Engineer: The target is a bacterial DUF4326 domain-containing protein: MGLMDGTPPQRIQRRRVKGWQLPEGAIIVTRPTRWGNPFEVGAMVQQFPGGYAKPYEGSRPPGVYPGDADRPGGYEIRPVADRADAVGLFRAHLLRYPALLIPPIRQHLHGRDLACWCPLTDAYGNPVPCHADVLLRVAAGEEP

The starting design is a 65-residue minibinder: MDELELSESDEEKIKKFLDRFIAAGGSPKYFRRLIKALGPSGLKKLEANHPDIHAAAKAEFKGFF

Predicted complex (target, then binder):
Amino acid sequence: MGLMDGTPPQRIQRRRVKGWQLPEGAIIVTRPTRWGNPFEVGAMVQQFPGGYAKPYEGSRPPGVYPGDADRPGGYEIRPVADRADAVGLFRAHLLRYPALLIPPIRQHLHGRDLACWCPLTDAYGNPVPCHADVLLRVAAGEEP
Amino acid sequence: MDELELSESDEEKIKKFLDRFIAAGGSPKYFRRLIKALGPSGLKKLEANHPDIHAAAKAEFKGFF
């Protein structure tokens, strides 16, 4: 059967339409699955020099703060601005812990289509960025 | 001395750490739990066998090293 032969894994938009089904073998990569992007648009992050960030669950208002003994270069508390920012933070996160985060992606997502709610294109026909695009590249053996 | 080989118990702690760390989206708090679970002897073996995990843990929690 050659239907799927040579077809690279792709991002799939899960649709809210009658009759739509998740294709066999596709993996949902949105929260709350282990493949979800921890960086949501509008949520707060603590961002460090070098561009990596982590979700911020504290009460400090947005702003730039001095560091501490573990992080002497300081940090910024800010919201995630948009989808492209969320994807960039996801890439930086993988690159912060590559030995920890990349092997499971390659082991479990290799060769699999990846499904999320993100549209593939916007109203102007331009591609919409999604962390699933990063996962596809990494699962194929590429850098994030 | 035993050649810095990780025991099966220590390997299980590392596996639990990795699973939880990934499931939480890479939360740094799991490094502290791993450091405490392994102790000084296990940290020496961790450095020898999993240098990337050791380096990440040290970067997040320098005071424990």

Where do they meet?

Analyst: The binder's first, second and fourth helices face a hydrophobic patch made of target Tyr97, Ala99, Leu100 and Leu101. Nearby, the target offers His93 and the charged Lys54, Asp70, Arg71 and Arg96. Every structure and effect on binding here comes from a computed prediction, with nothing measured.

Engineer: Take F31M/K62Y. Phe31 in helix 2 rests against target Tyr97 and Leu100, and the backbone of Lys62, in the tail, hydrogen-bonds to target Asp70.

Analyst: This variant scores below the start, which remains the working design. It has no reliable placement on the target. Losing the ring at 31 may loosen the hydrophobic contact, though either change could be responsible.

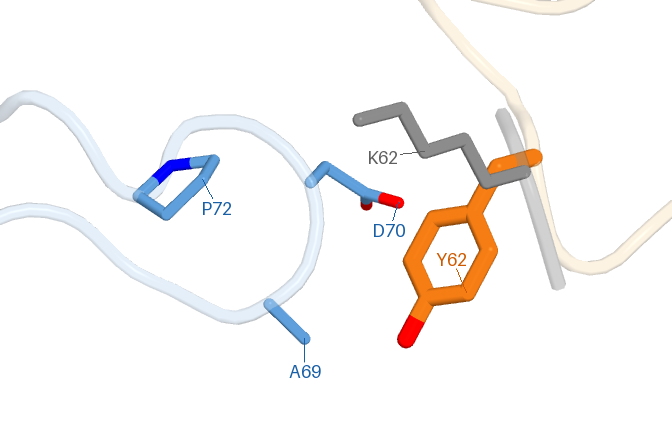
K62Y overlaid on the earlier pose near target Ala69, Asp70 and Pro72, with the old side chain gray, the new one orange and target residues blue. Here and below, any dashes link polar atoms that lie close in one sampled model; the text counts only contacts that most of the models share.

Engineer: What about F17K/G63A? Phe17 in helix 1 makes no lasting target contact, and Gly63 only grazes target Asp70.

Analyst: Predicted binding is reduced, and the docking becomes uncertain. The contacts don't explain it, although Phe17 might support the binder's own core, where lysine would fit poorly.

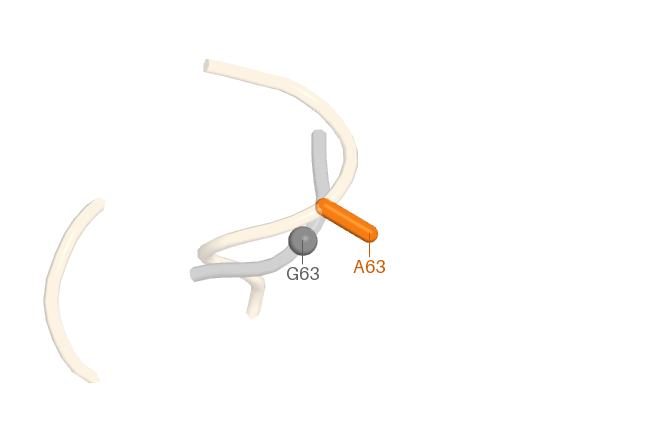
G63A overlaid on the earlier pose, with no target residue close enough to draw.

Engineer: And F21V? Phe21 reaches from helix 1 to target Tyr97, Leu100 and Leu101.

Analyst: It is expected to be a weaker binder, with no dependable pose. Valine is much shorter and probably cannot cover the patch in this design.

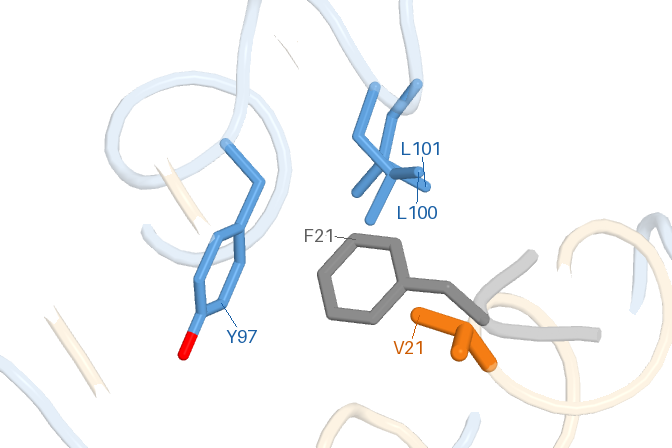
F21V beside target Tyr97, Leu100 and Leu101.

Engineer: Glu60 in helix 4 forms salt bridges with target Arg71 and Arg96 and hydrogen-bonds to Tyr97. What does E60K do?

Analyst: It scores below the working design, and no clear complex emerges. Putting a positive charge between arginines likely turns attraction into repulsion.

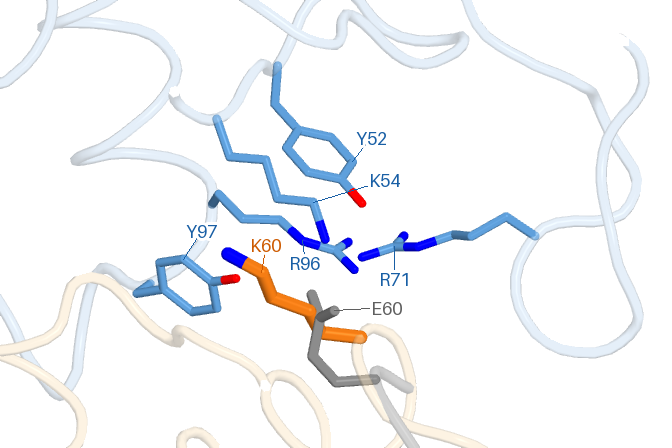
E60K overlaid on the earlier pose among target Lys54, Arg71, Arg96 and Tyr97.

Engineer: I53F/E60N alters the same glutamate, plus Ile53, which lies against target Leu100 from helix 4.

Analyst: Predicted binding is reduced, and the binder's position is unresolved. Asparagine can hydrogen-bond but cannot form salt bridges, a plausible cause. The larger ring at 53 could also contribute.

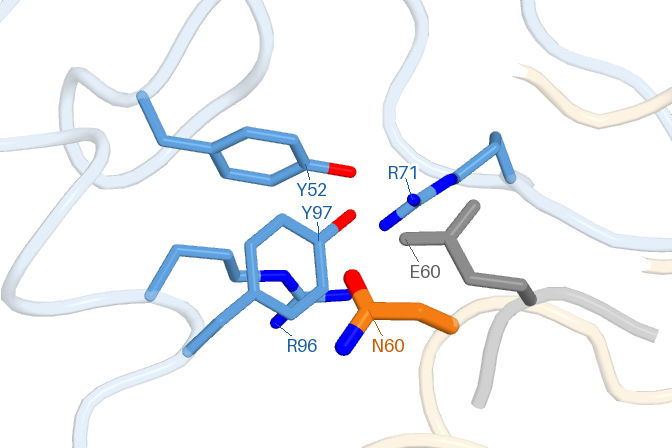
E60N overlaid on the earlier pose near target Arg71, Arg96 and Tyr97.

Engineer: How about K29E/H50Y? Neither Lys29 in helix 2 nor His50 in a loop keeps a contact with the target.

Analyst: The pair scores below the working design and lacks a trustworthy pose. The contacts offer no explanation.

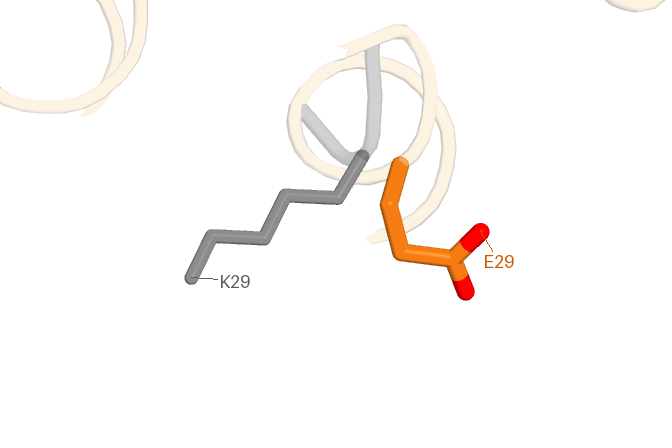
K29E, with no target residue near enough to be shown.

Engineer: In G25V/A56W, the loop residue Gly25 has a backbone hydrogen bond to target His93, and Ala56 in helix 4 sits against target Tyr97.

Analyst: A weaker binder is expected, with no settled placement. Both changes add bulk where small residues approach the target, so crowding at either is plausible.

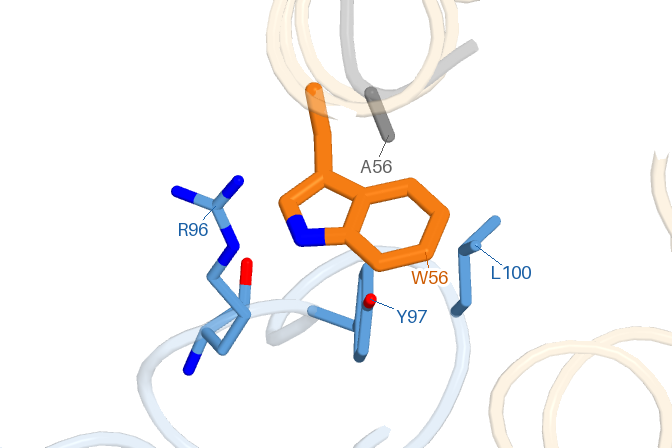
A56W overlaid on the earlier pose beside target Arg96, Tyr97 and Leu100.

Engineer: Consider E12K/E60D. Glu12 in helix 1 has no regular target partner, while Glu60 holds those arginines and Tyr97.

Analyst: Predicted binding is improved, and this becomes the working design. Asp60 keeps the salt bridges and hydrogen bond and also presses against target Tyr97. Binder Phe61 and Lys62 now lean on target Asp70, and Gly63 makes a backbone hydrogen bond with target Ala69. The shorter acid may draw the tail closer, but Lys12, though not in contact, could share the credit.

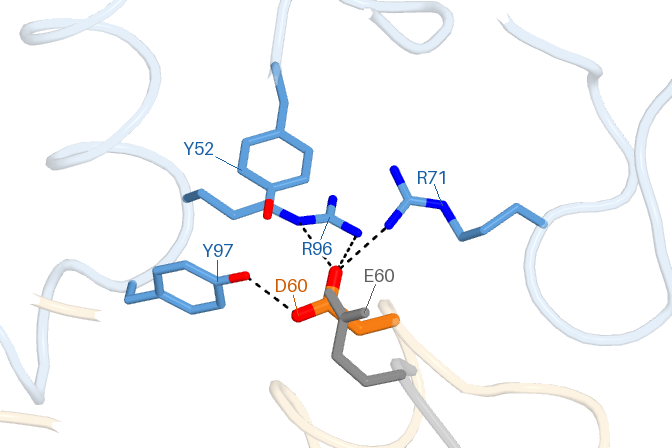
E60D among target Tyr52, Arg71, Arg96 and Tyr97.

Engineer: What of F21M/A59F/F61H? Phe21 covers the hydrophobic patch, the backbone of Ala59 in helix 4 hydrogen-bonds to target Arg96, and Phe61 touches target Asp70.

Analyst: It scores far below the working design and cannot be placed with confidence. Bulk at 59 might obstruct the approach to Arg96, but all the changes disturb contacts and cannot be separated.

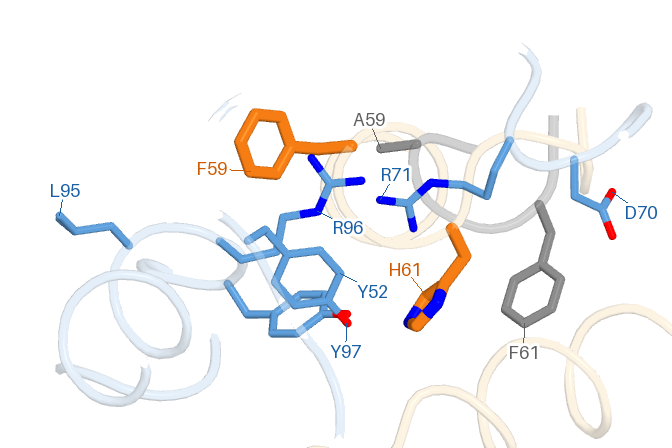
A59F and F61H overlaid on the earlier pose near target Asp70, Arg71, Arg96 and Tyr97.

Engineer: Pro28 in helix 2 rests on target Lys54. What happens with P28E?

Analyst: It is expected to be a stronger binder and is carried forward. The pose shifts: Glu28 forms a salt bridge with target Arg71, Asp60 gains one with target Lys54, and binder Leu18 and Asp52 meet target Leu100. Phe21 leaves target Leu101, Phe31 leaves Tyr97, and Gly25 loses its bond to His93. Another acid beside this basic cluster apparently outweighs those losses.

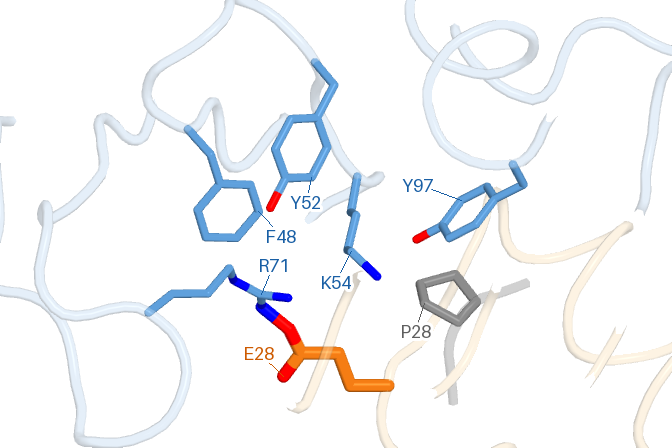
P28E near target Tyr52, Lys54, Arg71 and Tyr97.

Engineer: And G26L/I53L? The backbone of loop residue Gly26 hydrogen-bonds to target Lys54, and Ile53 now just brushes target Leu100.

Analyst: Predicted binding is essentially unchanged, so the working design stays. Leu26 keeps the bond and reaches target Tyr97 and Leu100, Leu53 contacts Leu100, and binder Asp19 pairs with target Arg34. However, Phe21 and Leu18 lose their hold on the patch. The new leucines seem to replace existing packing rather than add to it.

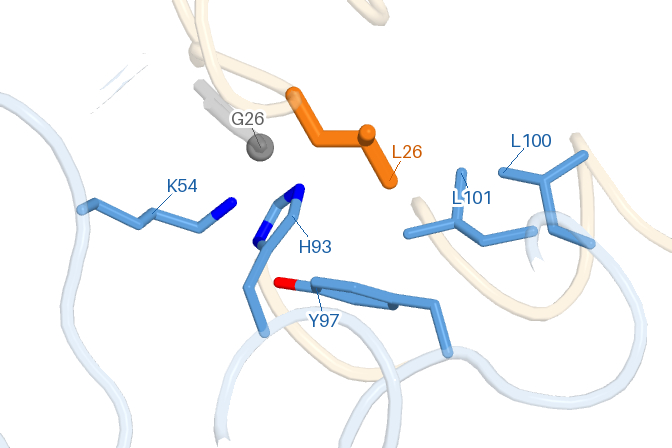
G26L beside target Lys54, Tyr97, Leu100 and Leu101.

Engineer: Take G25F/D60Y. Gly25 skims target Pro38, Ala53, Lys54, Pro55 and His93. Asp60 engages target Lys54, Arg71, Arg96 and Tyr97.

Analyst: Predicted binding is sharply reduced, with no credible pose. Tyrosine removes the charge behind the salt bridges, and phenylalanine may crowd the loop. Either could suffice.

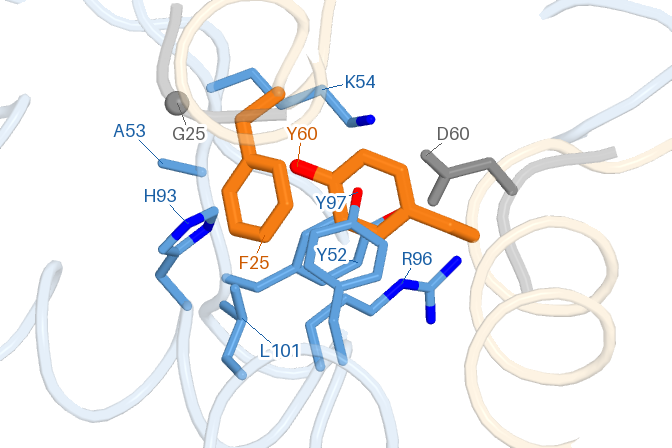
D60Y and G25F overlaid on the earlier pose near target Lys54, His93, Arg96 and Tyr97.

Engineer: What does A59P do, given Ala59's backbone hydrogen bond to target Arg96?

Analyst: A much weaker binder is expected. Pro59 only grazes target Arg71 and Arg96, and Asp60 loses its salt bridge to Arg96 and hydrogen bond to Tyr97. The shifted pose gains contacts, including Glu28 with target Lys54, without compensating. Proline probably distorts the helix that positions Asp60.

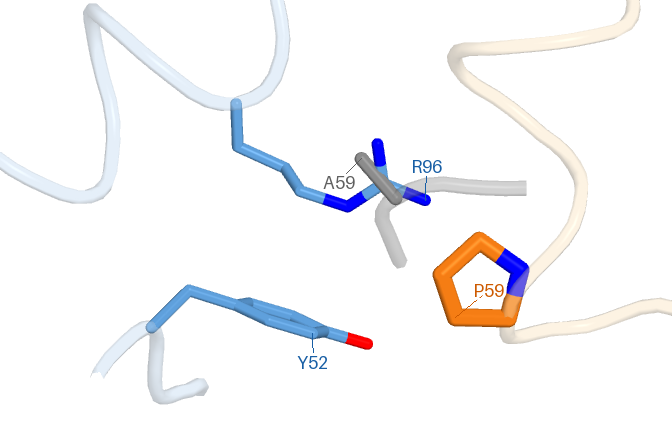
A59P near target Tyr52 and Arg96, with the old binder overlaid on the new pose.

Engineer: How does F21V fare here, with Phe21 against target Tyr97 and Leu100?

Analyst: It scores far below the working design, and the docking is again unreliable. This version of the binder also seems to depend on the ring's reach.

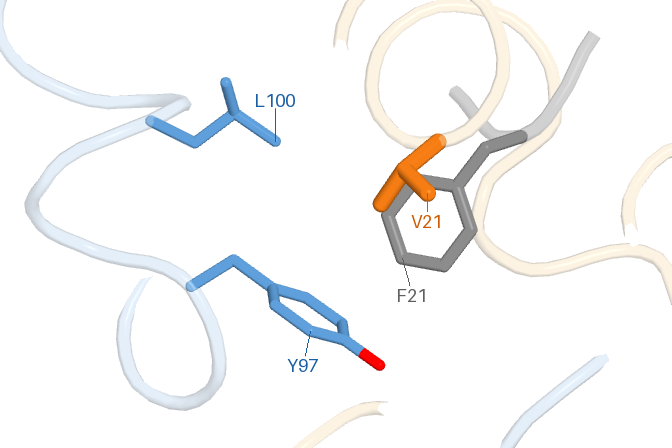
F21V beside target Tyr97 and Leu100.

Engineer: Consider L18A/A24G/G63H. Leu18 in helix 1 contacts target Leu100, loop residue Ala24 brushes target Pro55, and Gly63 lightly meets target Asp70.

Analyst: Predicted binding is improved, making this the working design. His63 lies against Asp70 and hydrogen-bonds to it, including through the backbone. Gly24 skims target Pro38, Lys54, Pro55 and His93. Ala18 loses contact, while Ala56 picks up Leu100. Glu28 gives up its Arg71 salt bridge and sits near the like-charged Asp70. A better-held tail and a closer loop may explain the gain, but no change is isolated.

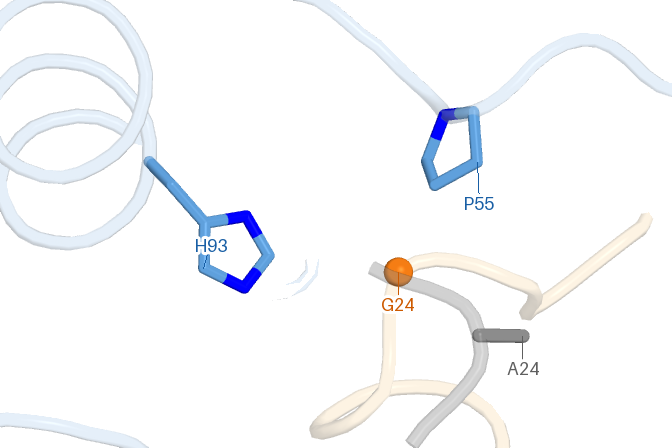
A24G near target Pro55 and His93.

Engineer: What about G24S/I53M? Gly24 has those light contacts, and Ile53 is just within reach of target Leu100.

Analyst: This is expected to be a far weaker binder. Ser24 retains only slight contact with target Pro38 and Pro55. Met53 settles against Leu100, but binder Ala56 loses that contact and Ile22 leaves target Arg34. Serine may hinder the loop, or methionine may displace its neighbors.

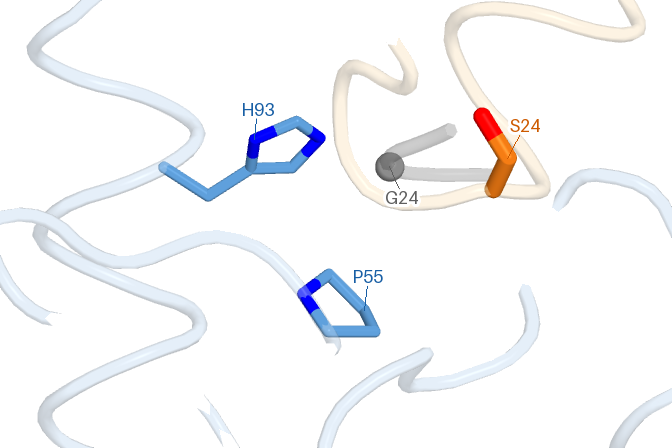
G24S near target Pro55 and His93.

Engineer: G24A/D52E changes the same glycine, along with Asp52 in helix 4, which lies against target Ala99 and Leu100.

Analyst: It scores below the working design. Glu52 keeps the same partners, whereas Ala24 has no lasting target contact. Together with the serine result, that suggests glycine suits this loop, though both variants carry another change.

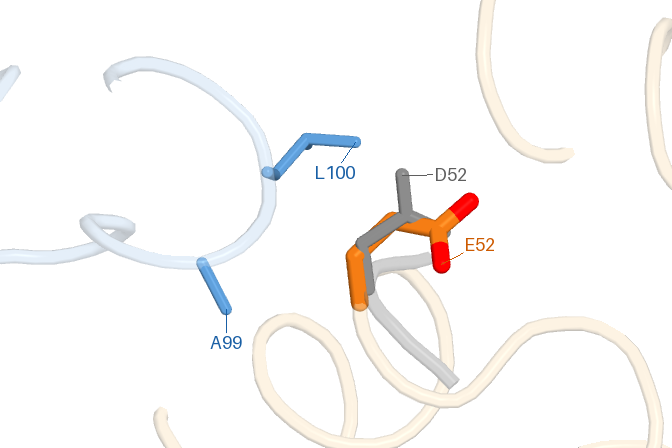
D52E beside target Ala99 and Leu100.

Engineer: And F21V/F64L? Phe21 still rests on target Tyr97 and Leu100, and Phe64 in the tail has no steady partner on the target.

Analyst: Predicted binding is improved, and both changes are kept. Val21 maintains the packing and adds a backbone hydrogen bond to target His93. Leu64 stays out of contact, and His63 loses a hydrogen bond to target Asp70. Valine scored below phenylalanine in earlier backgrounds, so the intervening changes or Leu64 may let a smaller residue sit closer. The contacts don't settle which.

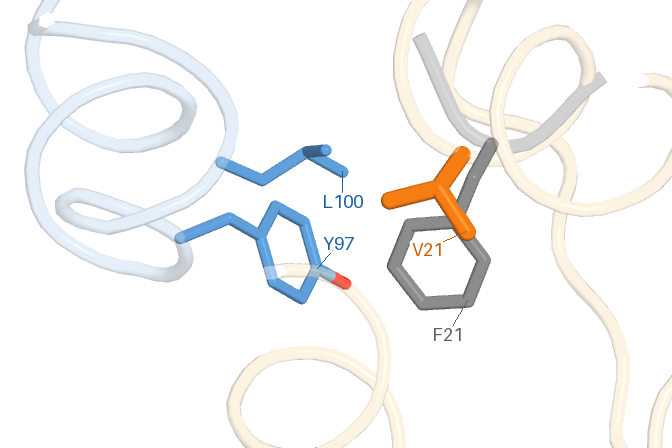
F21V against target Tyr97 and Leu100.

Engineer: Which design comes out best overall?

Analyst: That one, carrying E12K/L18A/F21V/A24G/P28E/E60D/G63H/F64L. It scores far above the start and has a confidently predicted interface. Its sequence is: MDELELSESDEKKIKKFADRVIAGGGSEKYFRRLIKALGPSGLKKLEANHPDIHAAAKADFKHLF

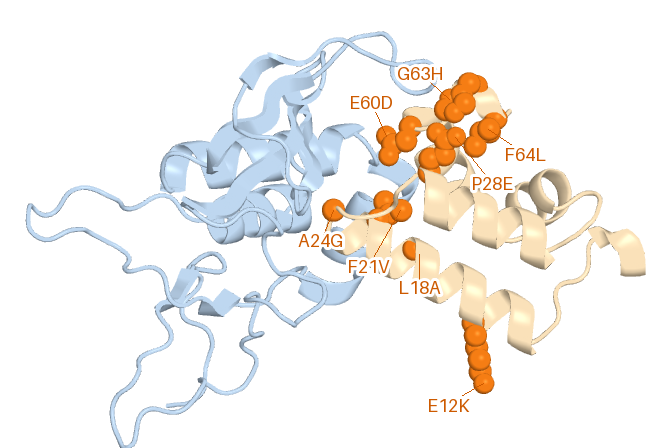
The final complex, with the target pale blue, the binder pale orange and side chains that differ from the start as orange spheres.

Engineer: So what does this target want from a binder?

Analyst: The predictions favor an acid at binder position 60, where aspartate pairs with target Lys54 and Arg96 and hydrogen-bonds to Tyr97. They also favor hydrophobic cover for target Tyr97, Leu100 and Leu101, supplied by Val21, Ile22 and Ala56, with Asp52 lying against target Ala99 and Leu100. The preferred size at 21 depends on the rest of the design.

Small residues at 24, 25, 56 and 59 appear to allow a close approach, while backbone hydrogen bonds run from 21 and 22 to target His93, from 26 to Lys54, and from 59 to Arg96. In the tail, Phe61 and His63 rest on target Arg71 and Asp70, respectively. Glutamate at 28 helps when introduced, although its salt bridge does not last.

The predictions argue against a positive or neutral residue at 60, proline at 59 and, less certainly, bulk at those small positions. Extra hydrophobic contact brings no predicted gain when it displaces packing already there.